The surface this nanobody covers on its target, a LuxR C-terminal-related transcriptional regulator from Citrobacter, is mostly helical, with loops and a bit of strand at its edges. Methionine, phenylalanine and isoleucine side chains lie there among charged and polar neighbours. All the structures and binding outcomes that follow come from computation, and none has been measured.

The target sequence: MSGNESVTVMDSQRYPKVTLNVSISPWVADVLNKKEYMVLEFLLIGFNVKTISDIQRGNIKTISSRKMSIYRKLSIISDTTLYRDLLEQNAIVLSKLDI

The starting nanobody: QVQLQESGGGLVQAGGSLRLSCAASGSNFRIYFMGWYRQAPGKEREQVAGISRSGATEYADSVKGRFTISRDNDTVYLQMNSLKPEDTAVYYCAAVARELSGNSPAKLYWGQGTQVTVSS

Backbone model:
Amino acid sequence: MSGNESVTVMDSQRYPKVTLNVSISPWVADVLNKKEYMVLEFLLIGFNVKTISDIQRGNIKTISSRKMSIYRKLSIISDTTLYRDLLEQNAIVLSKLDI
Amino acid sequence: QVQLQESGGGLVQAGGSLRLSCAASGSNFRIYFMGWYRQAPGKEREQVAGISRSGATEYADSVKGRFTISRDNDTVYLQMNSLKPEDTAVYYCAAVARELSGNSPAKLYWGQGTQVTVSS
């Protein structure tokens, strides 16, 4: 737990003055192909497969397959553990958005 | 609300080039993704190209090598080279953006579209 999980909790939706910026670590681009990488970015925004399919004008089964591939390649257990699993691997970094 | 303004469409000969621009405006927002889409008469709207906040890009197979998407802050560009008659369509800009003044979810915003006509 050497990460920054307590910062995420402190920045809950009830405290709108602080927003976290999510950055994907550079090594992730060596693990995911370009199509998977874009899907990951949308997942981190909070979009589901249906919404991603609408944005990319793609087949839902194809988007779902890419999501499952991302989860396998990055050892993500579930939708609810997405951020935790990525933070524990240093696959994403959180930073303050206030600029 | 986030508003999108396209420009740069027009009539061009096959083999020619056009550069589309789309500027996003509004108060206190963040753009996560901008893309270009097109719709020809009788066809469904398709994604042409997209670029995320991180700079990651994607392209439709039919335009790879000919079109280039780029982004400068809240403005996205589409450089269209080696244009073909089948590229004729209304081109729409879209953005995935979140208003930062509240805890609003990100939304997809659409521009009004700009006509591109490629004559043979």
């Amino acid at each position: 737990m050497s990460g920054n999980e307590s910062v995420t909790v402190m920045d809950s939706q009830r405290y709108p003055k602080v927003t976290l910026n999510v950055s994907i670590s550079p090594w992730v681009a060596d693990v995911l192909n370009k199509k998977e990488y874009m899907v990951l970015e949308f997942l981190l925004i909070g979009f589901n497969v249906k919404t991603i399919s609408d944005i990319q004008r793609g087949n839902i089964k194809t988007i779902s397959s890419r999501k499952m591939s991302i989860y396998r390649k990055l050892s993500i257990i579930s939708d609810t553990t997405l951020y935790r699993d990525l933070l524990e691997q240093n696959a994403i970094v959180l930073s303050k958005l206030d600029i | 609300q986030v508003q999108l303004q396209e420009s740069g469409g027009g009539l061009v000969q096959a083999g020619g080039s056009l550069r589309l621009s789309c500027a996003a405006s509004g108060s206190n927002f963040r753009i996560y993704f901008m893309g270009w889409y097109r719709q020809a008469p009788g066809k469904e709207r398709e994604q042409v190209a997209g670029i995320s906040r991180s700079g990651a890009t994607e392209y439709a197979d039919s335009v790879k090598g000919r079109f280039t998407i780029s982004r400068d802050n809240d403005t996205v560009y589409l450089q269209m080279n080696s244009l073909k008659p089948e590229d004729t369509a209304v081109y729409y800009c879209a953005a995935v953006a979140r208003e930062l003044s509240g805890n609003s979810p990100a939304k997809l915003y659409w521009g009004q579209g700009t006509q591109v006509t490629v004559s043979s």

Residues are numbered sequentially along each chain, without an antibody numbering scheme. Each mutant is built on the best design so far, the incumbent, and compared with it. Substitutions are always in the binder.

The first mutant combines R30D and Y32T in CDR1 with A56K in CDR2, and the modelled interaction gets much weaker. In the starting design, R30 hydrogen-bonds to the target's N21 and lies against its L97, while Y32 rests on the target's I45 and A56 on the target's Y37. The mutant has no reliable docked position. With a charge reversed, a ring removed and a new charge added, no single cause can be picked out.

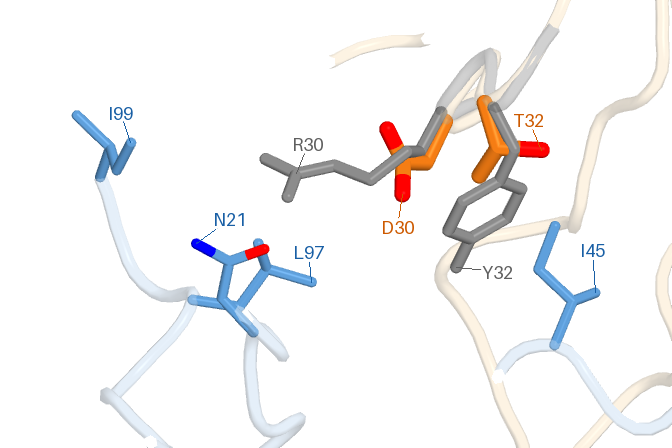
Y32T and R30D, overlaid on the earlier design's pose near the target's N21, I45, L97 and I99, with old side chains in gray, new ones in orange and target residues in blue. These views use one predicted model apiece and draw its polar contacts as dashes; some don't hold up in repeat predictions, and the text doesn't count them.

R30L, Y32A and E58Q also weaken the modelled interaction sharply. The same two CDR1 side chains are replaced, along with a CDR2 glutamate that touches the target's M38 and hydrogen-bonds to its Q56. Again no convincing complex emerges. The overlap between these mutants casts suspicion on losing R30 or Y32, without separating them.

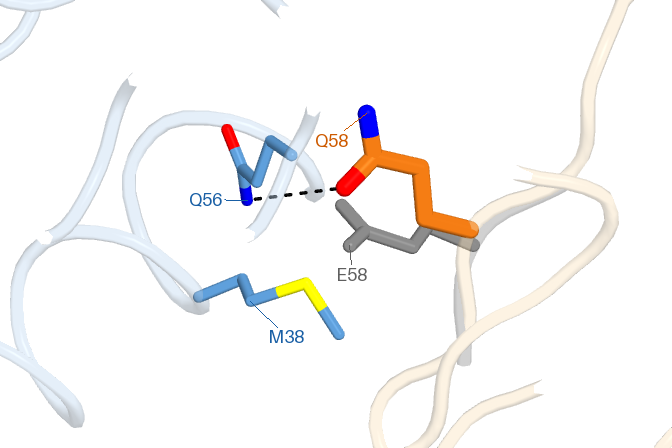
E58Q beside the target's M38 and Q56.

With R53S in CDR2 and R98N and N103Y in CDR3, the modelled interaction gets stronger, and this mutant becomes the incumbent. Positions 53 and 98 make no lasting contact before or after, and position 103 merely goes from grazing the target's Q13 to grazing its K17. Elsewhere, the binder's R30 gains a hydrogen bond to the backbone of the target's L20. That may contribute, but the contacts do not reveal which substitution matters.

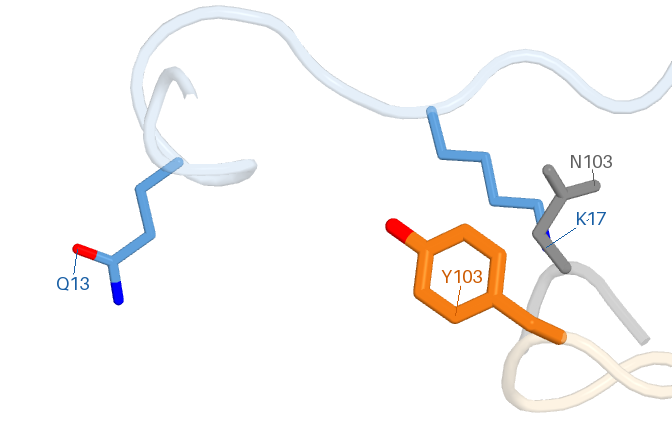
N103Y with the target's Q13 and K17.

F33D, alone in CDR1, makes the modelled interaction far weaker. The phenylalanine sits against the target's M38, F42 and I55, and with aspartate there the binder finds no dependable pose. The likely reason is that a small, charged group cannot cover this greasy patch and is costly to pull out of water.

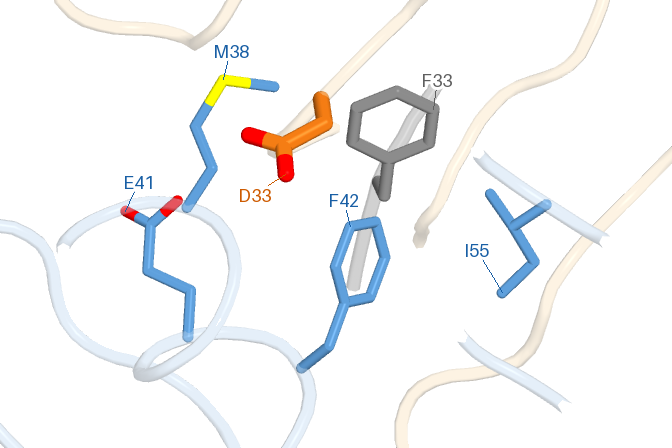
F33D among the target's M38, E41, F42 and I55.

S52D, A56I, E58V and Y103W together leave the modelled interaction about as strong as before, so the incumbent stays. I56 extends from the target's Y37 to its K34 and M38, V58 touches K34 and M38 but gives up the hydrogen bond to Q56, and W103 settles against K17. Meanwhile, D52 puts a negative charge beside the target's E41, where serine made a hydrogen bond. The binder's S54 also loses its bond to E41, and R30 its bond to the target's L20. Added packing and poorer polar pairing may roughly cancel.

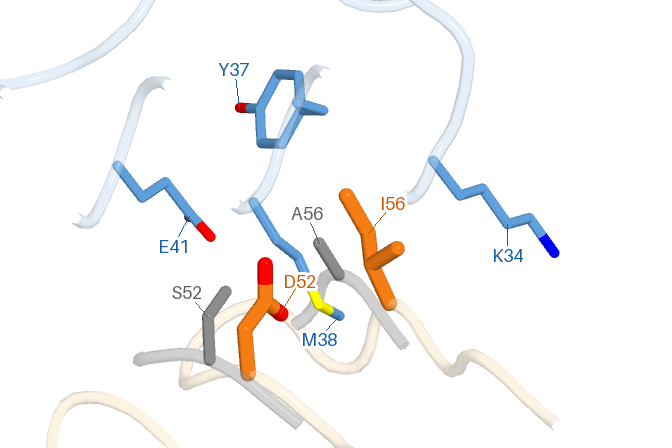
S52D and A56I near the target's K34, Y37, M38 and E41.

A much weaker modelled interaction follows from Y32L, S52G, L100K and Y103T. The mutant cannot be placed with confidence. It gives up the ring on the target's I45 and the hydroxyl that bonds to its E41, and it puts a charge in place of a CDR3 leucine that lay against its L97. Any of these could be costly.

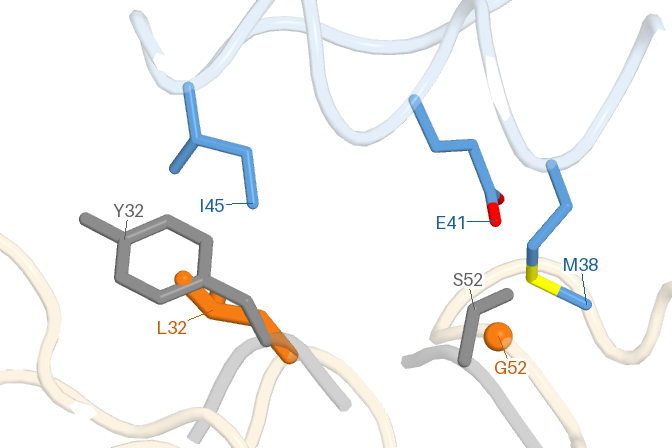
S52G and Y32L with the target's M38, E41 and I45.

Y32F by itself strengthens the modelled interaction and is carried forward. Both rings lie on the target's I45, so the contact partner is unchanged. Only the hydroxyl is gone, which suggests that a fully nonpolar ring is a better match for this hydrocarbon side chain.

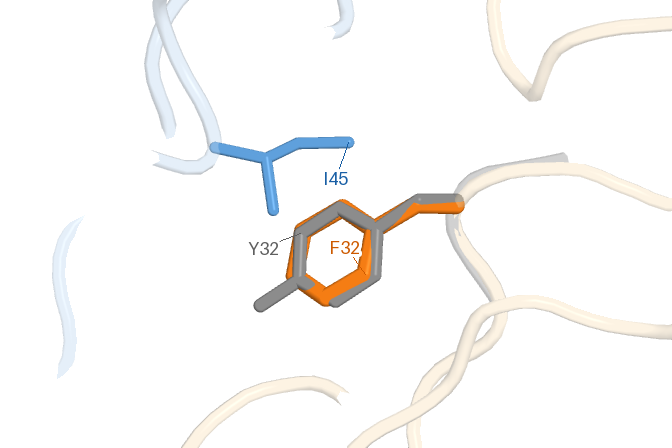
Y32F next to the target's I45.

When R30N, A56V and L108I are made together, the modelled interaction gets weaker. V56 adds contacts with the target's K34 and M38, and I108 in CDR3 meets the target's I55 more fully than leucine did. N30, however, keeps none of the arginine's contacts with the target's L20, N21 and L97. That loss plausibly outweighs the extra packing, though this mutant cannot prove it.

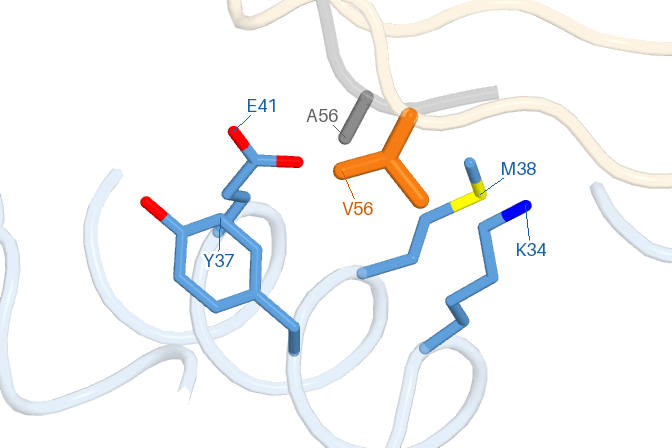
A56V near the target's K34, Y37, M38 and E41.

The single CDR2 substitution G50D weakens the modelled interaction severely. The glycine has no steady contact to lose, yet the aspartate leaves the complex without a trustworthy pose. The trouble therefore probably lies in what is added, a charge close to the target's hydrophobic patch.

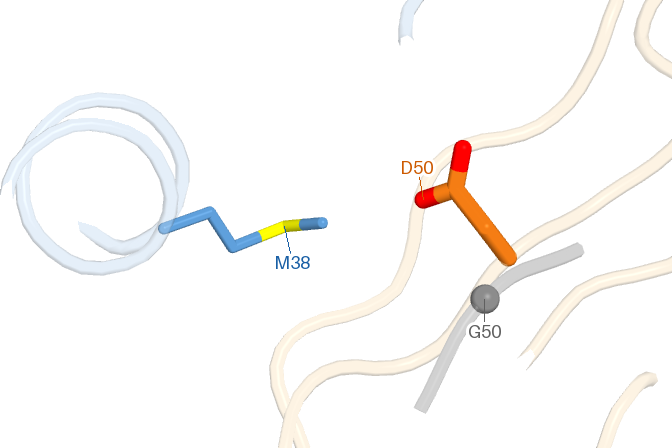
G50D and the target's M38.

A56M, E58Q and V96L give a far weaker modelled interaction. M56 reaches the target's K34, Y37 and M38, Q58 keeps the glutamate's contacts, and L96 in CDR3 touches the target's F42 as well as F47. The visible loss is the bond from the binder's R30 to the target's L20, but that also went missing in the S52D mutant, which held level. The contacts do not account for so large a drop.

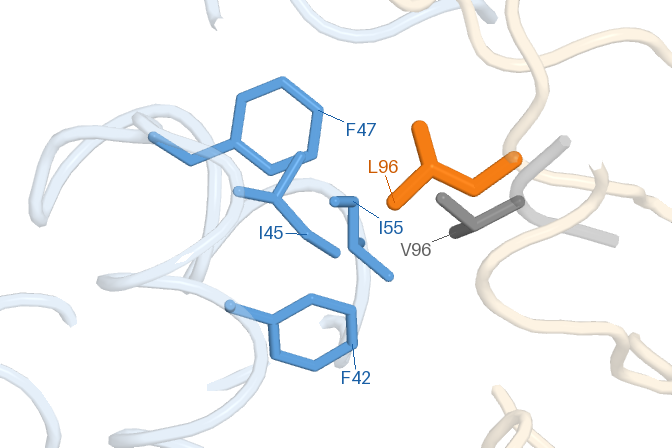
V96L among the target's F42, I45, F47 and I55.

With L100R alone, the modelled interaction is again much weaker. In the incumbent, the leucine only brushes the target's T19, L97 and I99, and the arginine holds on to nothing. The binder's V96 picks up the target's I55, but R30 loses both L20 and L97. A second positive side chain in this corner may unsettle R30, so a lightly engaged residue can matter through its neighbours.

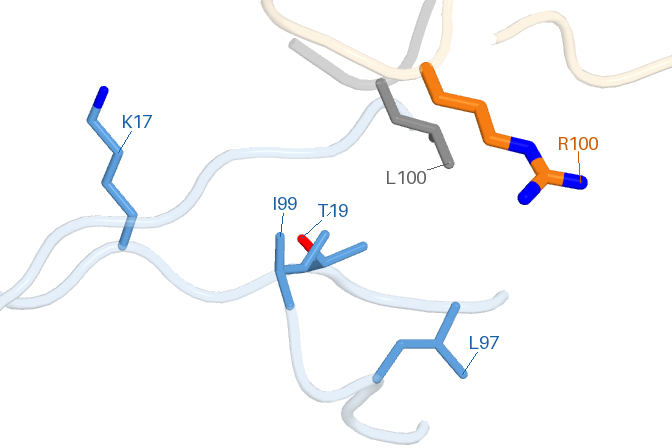
L100R with the target's K17, T19, L97 and I99.

Combining G50V, S52A, T57Q and L100M leads to a large weakening of the modelled interaction. No credible pose remains to inspect. Alanine cannot make the serine's hydrogen bond to the target's E41, and valine adds branched bulk where there was none, but the blame could also fall on position 57 or 100.

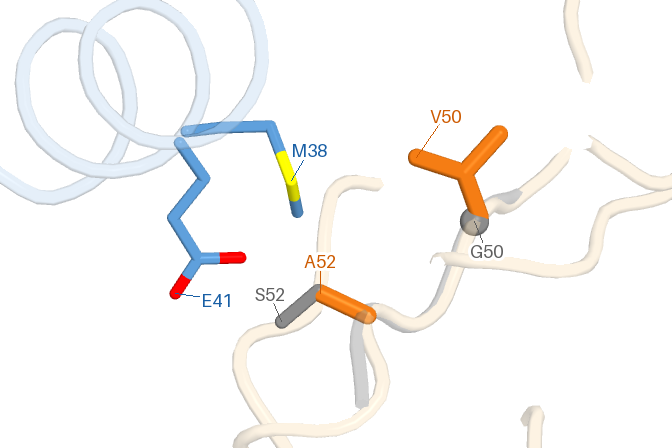
S52A and G50V, overlaid on the earlier design's pose beside the target's M38 and E41.

F29L, G50L, A56T and V96I make the modelled interaction stronger, and this mutant takes over as incumbent. Position 29 stays clear of the target, but L50 now reaches the target's F42, and I96 meets F42 and I55 in addition to F47. T56 lies against the target's Y37 and M38 while hydrogen-bonding to its E41.

The surroundings adjust too. The binder's F33 trades the target's I55 for E41 and I45, its T57 bonds to the target's K34, and its framework residues Y37 and Q47 release the target's R57. Fuller hydrophobic packing with new hydrogen bonds is a reasonable explanation, although the credit belongs to the four substitutions as a group.

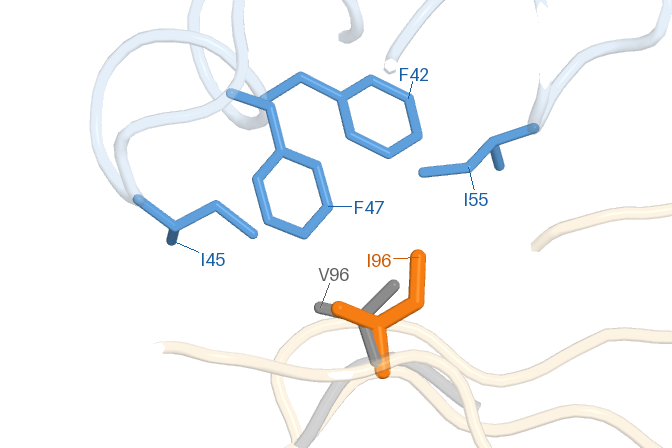
V96I among the target's F42, I45, F47 and I55.

R30S weakens the modelled interaction. Serine appears too short to replace the arginine's hydrogen bond to the backbone of the target's L20, and it finds no other steady partner. The binder's T56 also loses its bond to the target's E41. This isolated change supports the earlier suspicion that R30 matters.

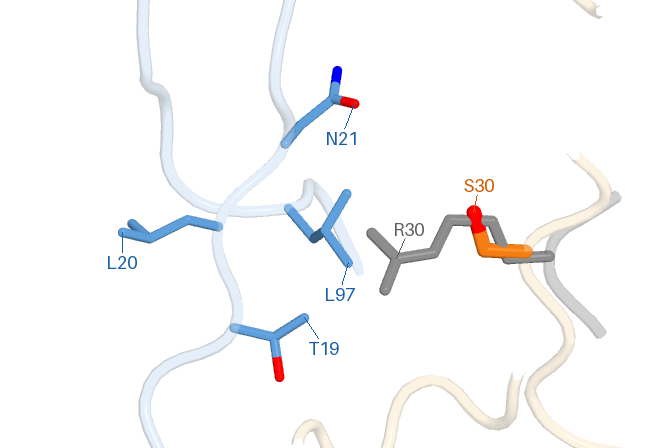
R30S near the target's T19, L20, N21 and L97.

The modelled interaction also gets weaker with I96Y. Tyrosine keeps the target's F47 and gains I45, but lets go of F42 and I55. The binder's F33 shifts from the target's M38, E41 and I45 to F47 and I55, and the binder's Q47 regains the target's R57. The large ring seems to rearrange a cluster that isoleucine fits more comfortably.

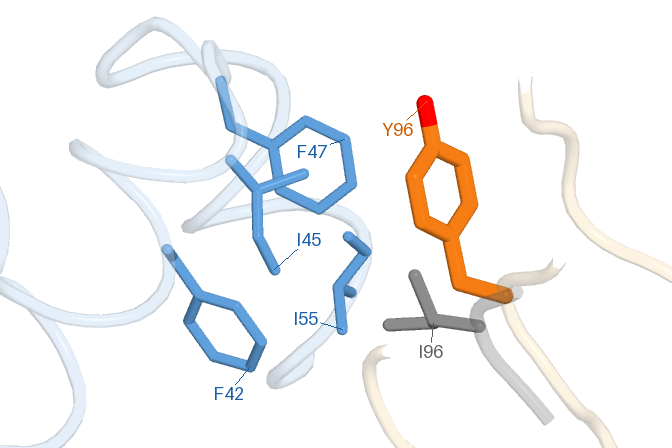
I96Y among the target's F42, I45, F47 and I55.

F32V makes the modelled interaction much weaker. Valine still touches the target's I45, so the contacts alone do not explain the drop. A broad ring may cover that residue, or support CDR1, in a way a small branched side chain cannot.

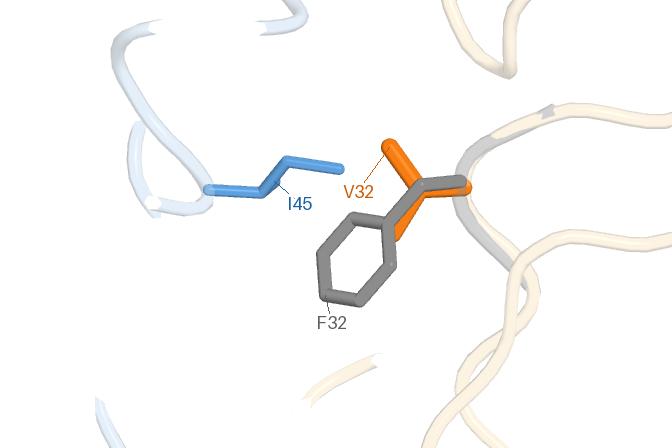
F32V next to the target's I45.

The best design overall carries F29L, Y32F, G50L, R53S, A56T, V96I, R98N and N103Y. Its modelled interaction is far stronger than that of the starting nanobody, and its interface is predicted with confidence.

Its sequence: QVQLQESGGGLVQAGGSLRLSCAASGSNLRIFFMGWYRQAPGKEREQVALISSSGTTEYADSVKGRFTISRDNDTVYLQMNSLKPEDTAVYYCAAIANELSGYSPAKLYWGQGTQVTVSS

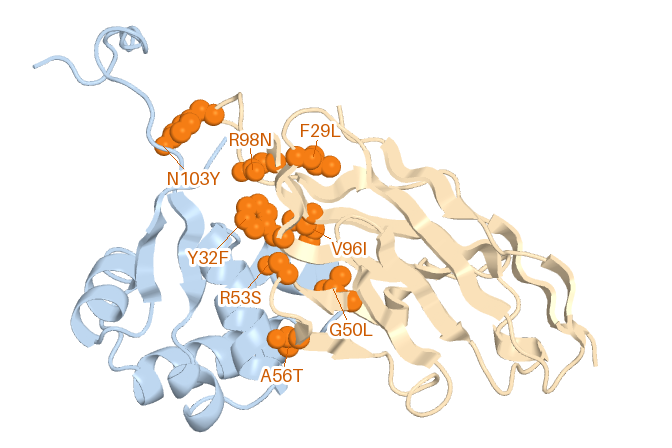
The whole final complex, with the target in pale blue, the binder in pale orange and side chains that differ from the start as orange spheres.

The predictions favor a binder that covers the target's M38, F42, I45, F47 and I55 with well-fitted nonpolar side chains. That means phenylalanine at binder positions 32 and 33, and isoleucine over tyrosine at 96. Leucine at 50 belongs to the best combination, though it is never tested alone.

Around that core, the favored design offers the target's E41 three hydroxyls, from S52, S54 and T56, and keeps a long arginine at 30 to reach the backbone of the target's L20. The binder's T57 bonds to the target's K34, and E58 forms a salt bridge with the target's K35, although the binder's K64 brings a like charge close by. Framework residues Y37, R45 and Q47 hold the target's I55 to R57 stretch.

The predictions argue against aspartate at binder positions 33 and 50, arginine at 100, and shortening the side chain at 30 or 32. Extra contacts alone are a poor guide: on this surface, the modelled gains appear to depend on side chains whose shape and polarity suit their neighbours.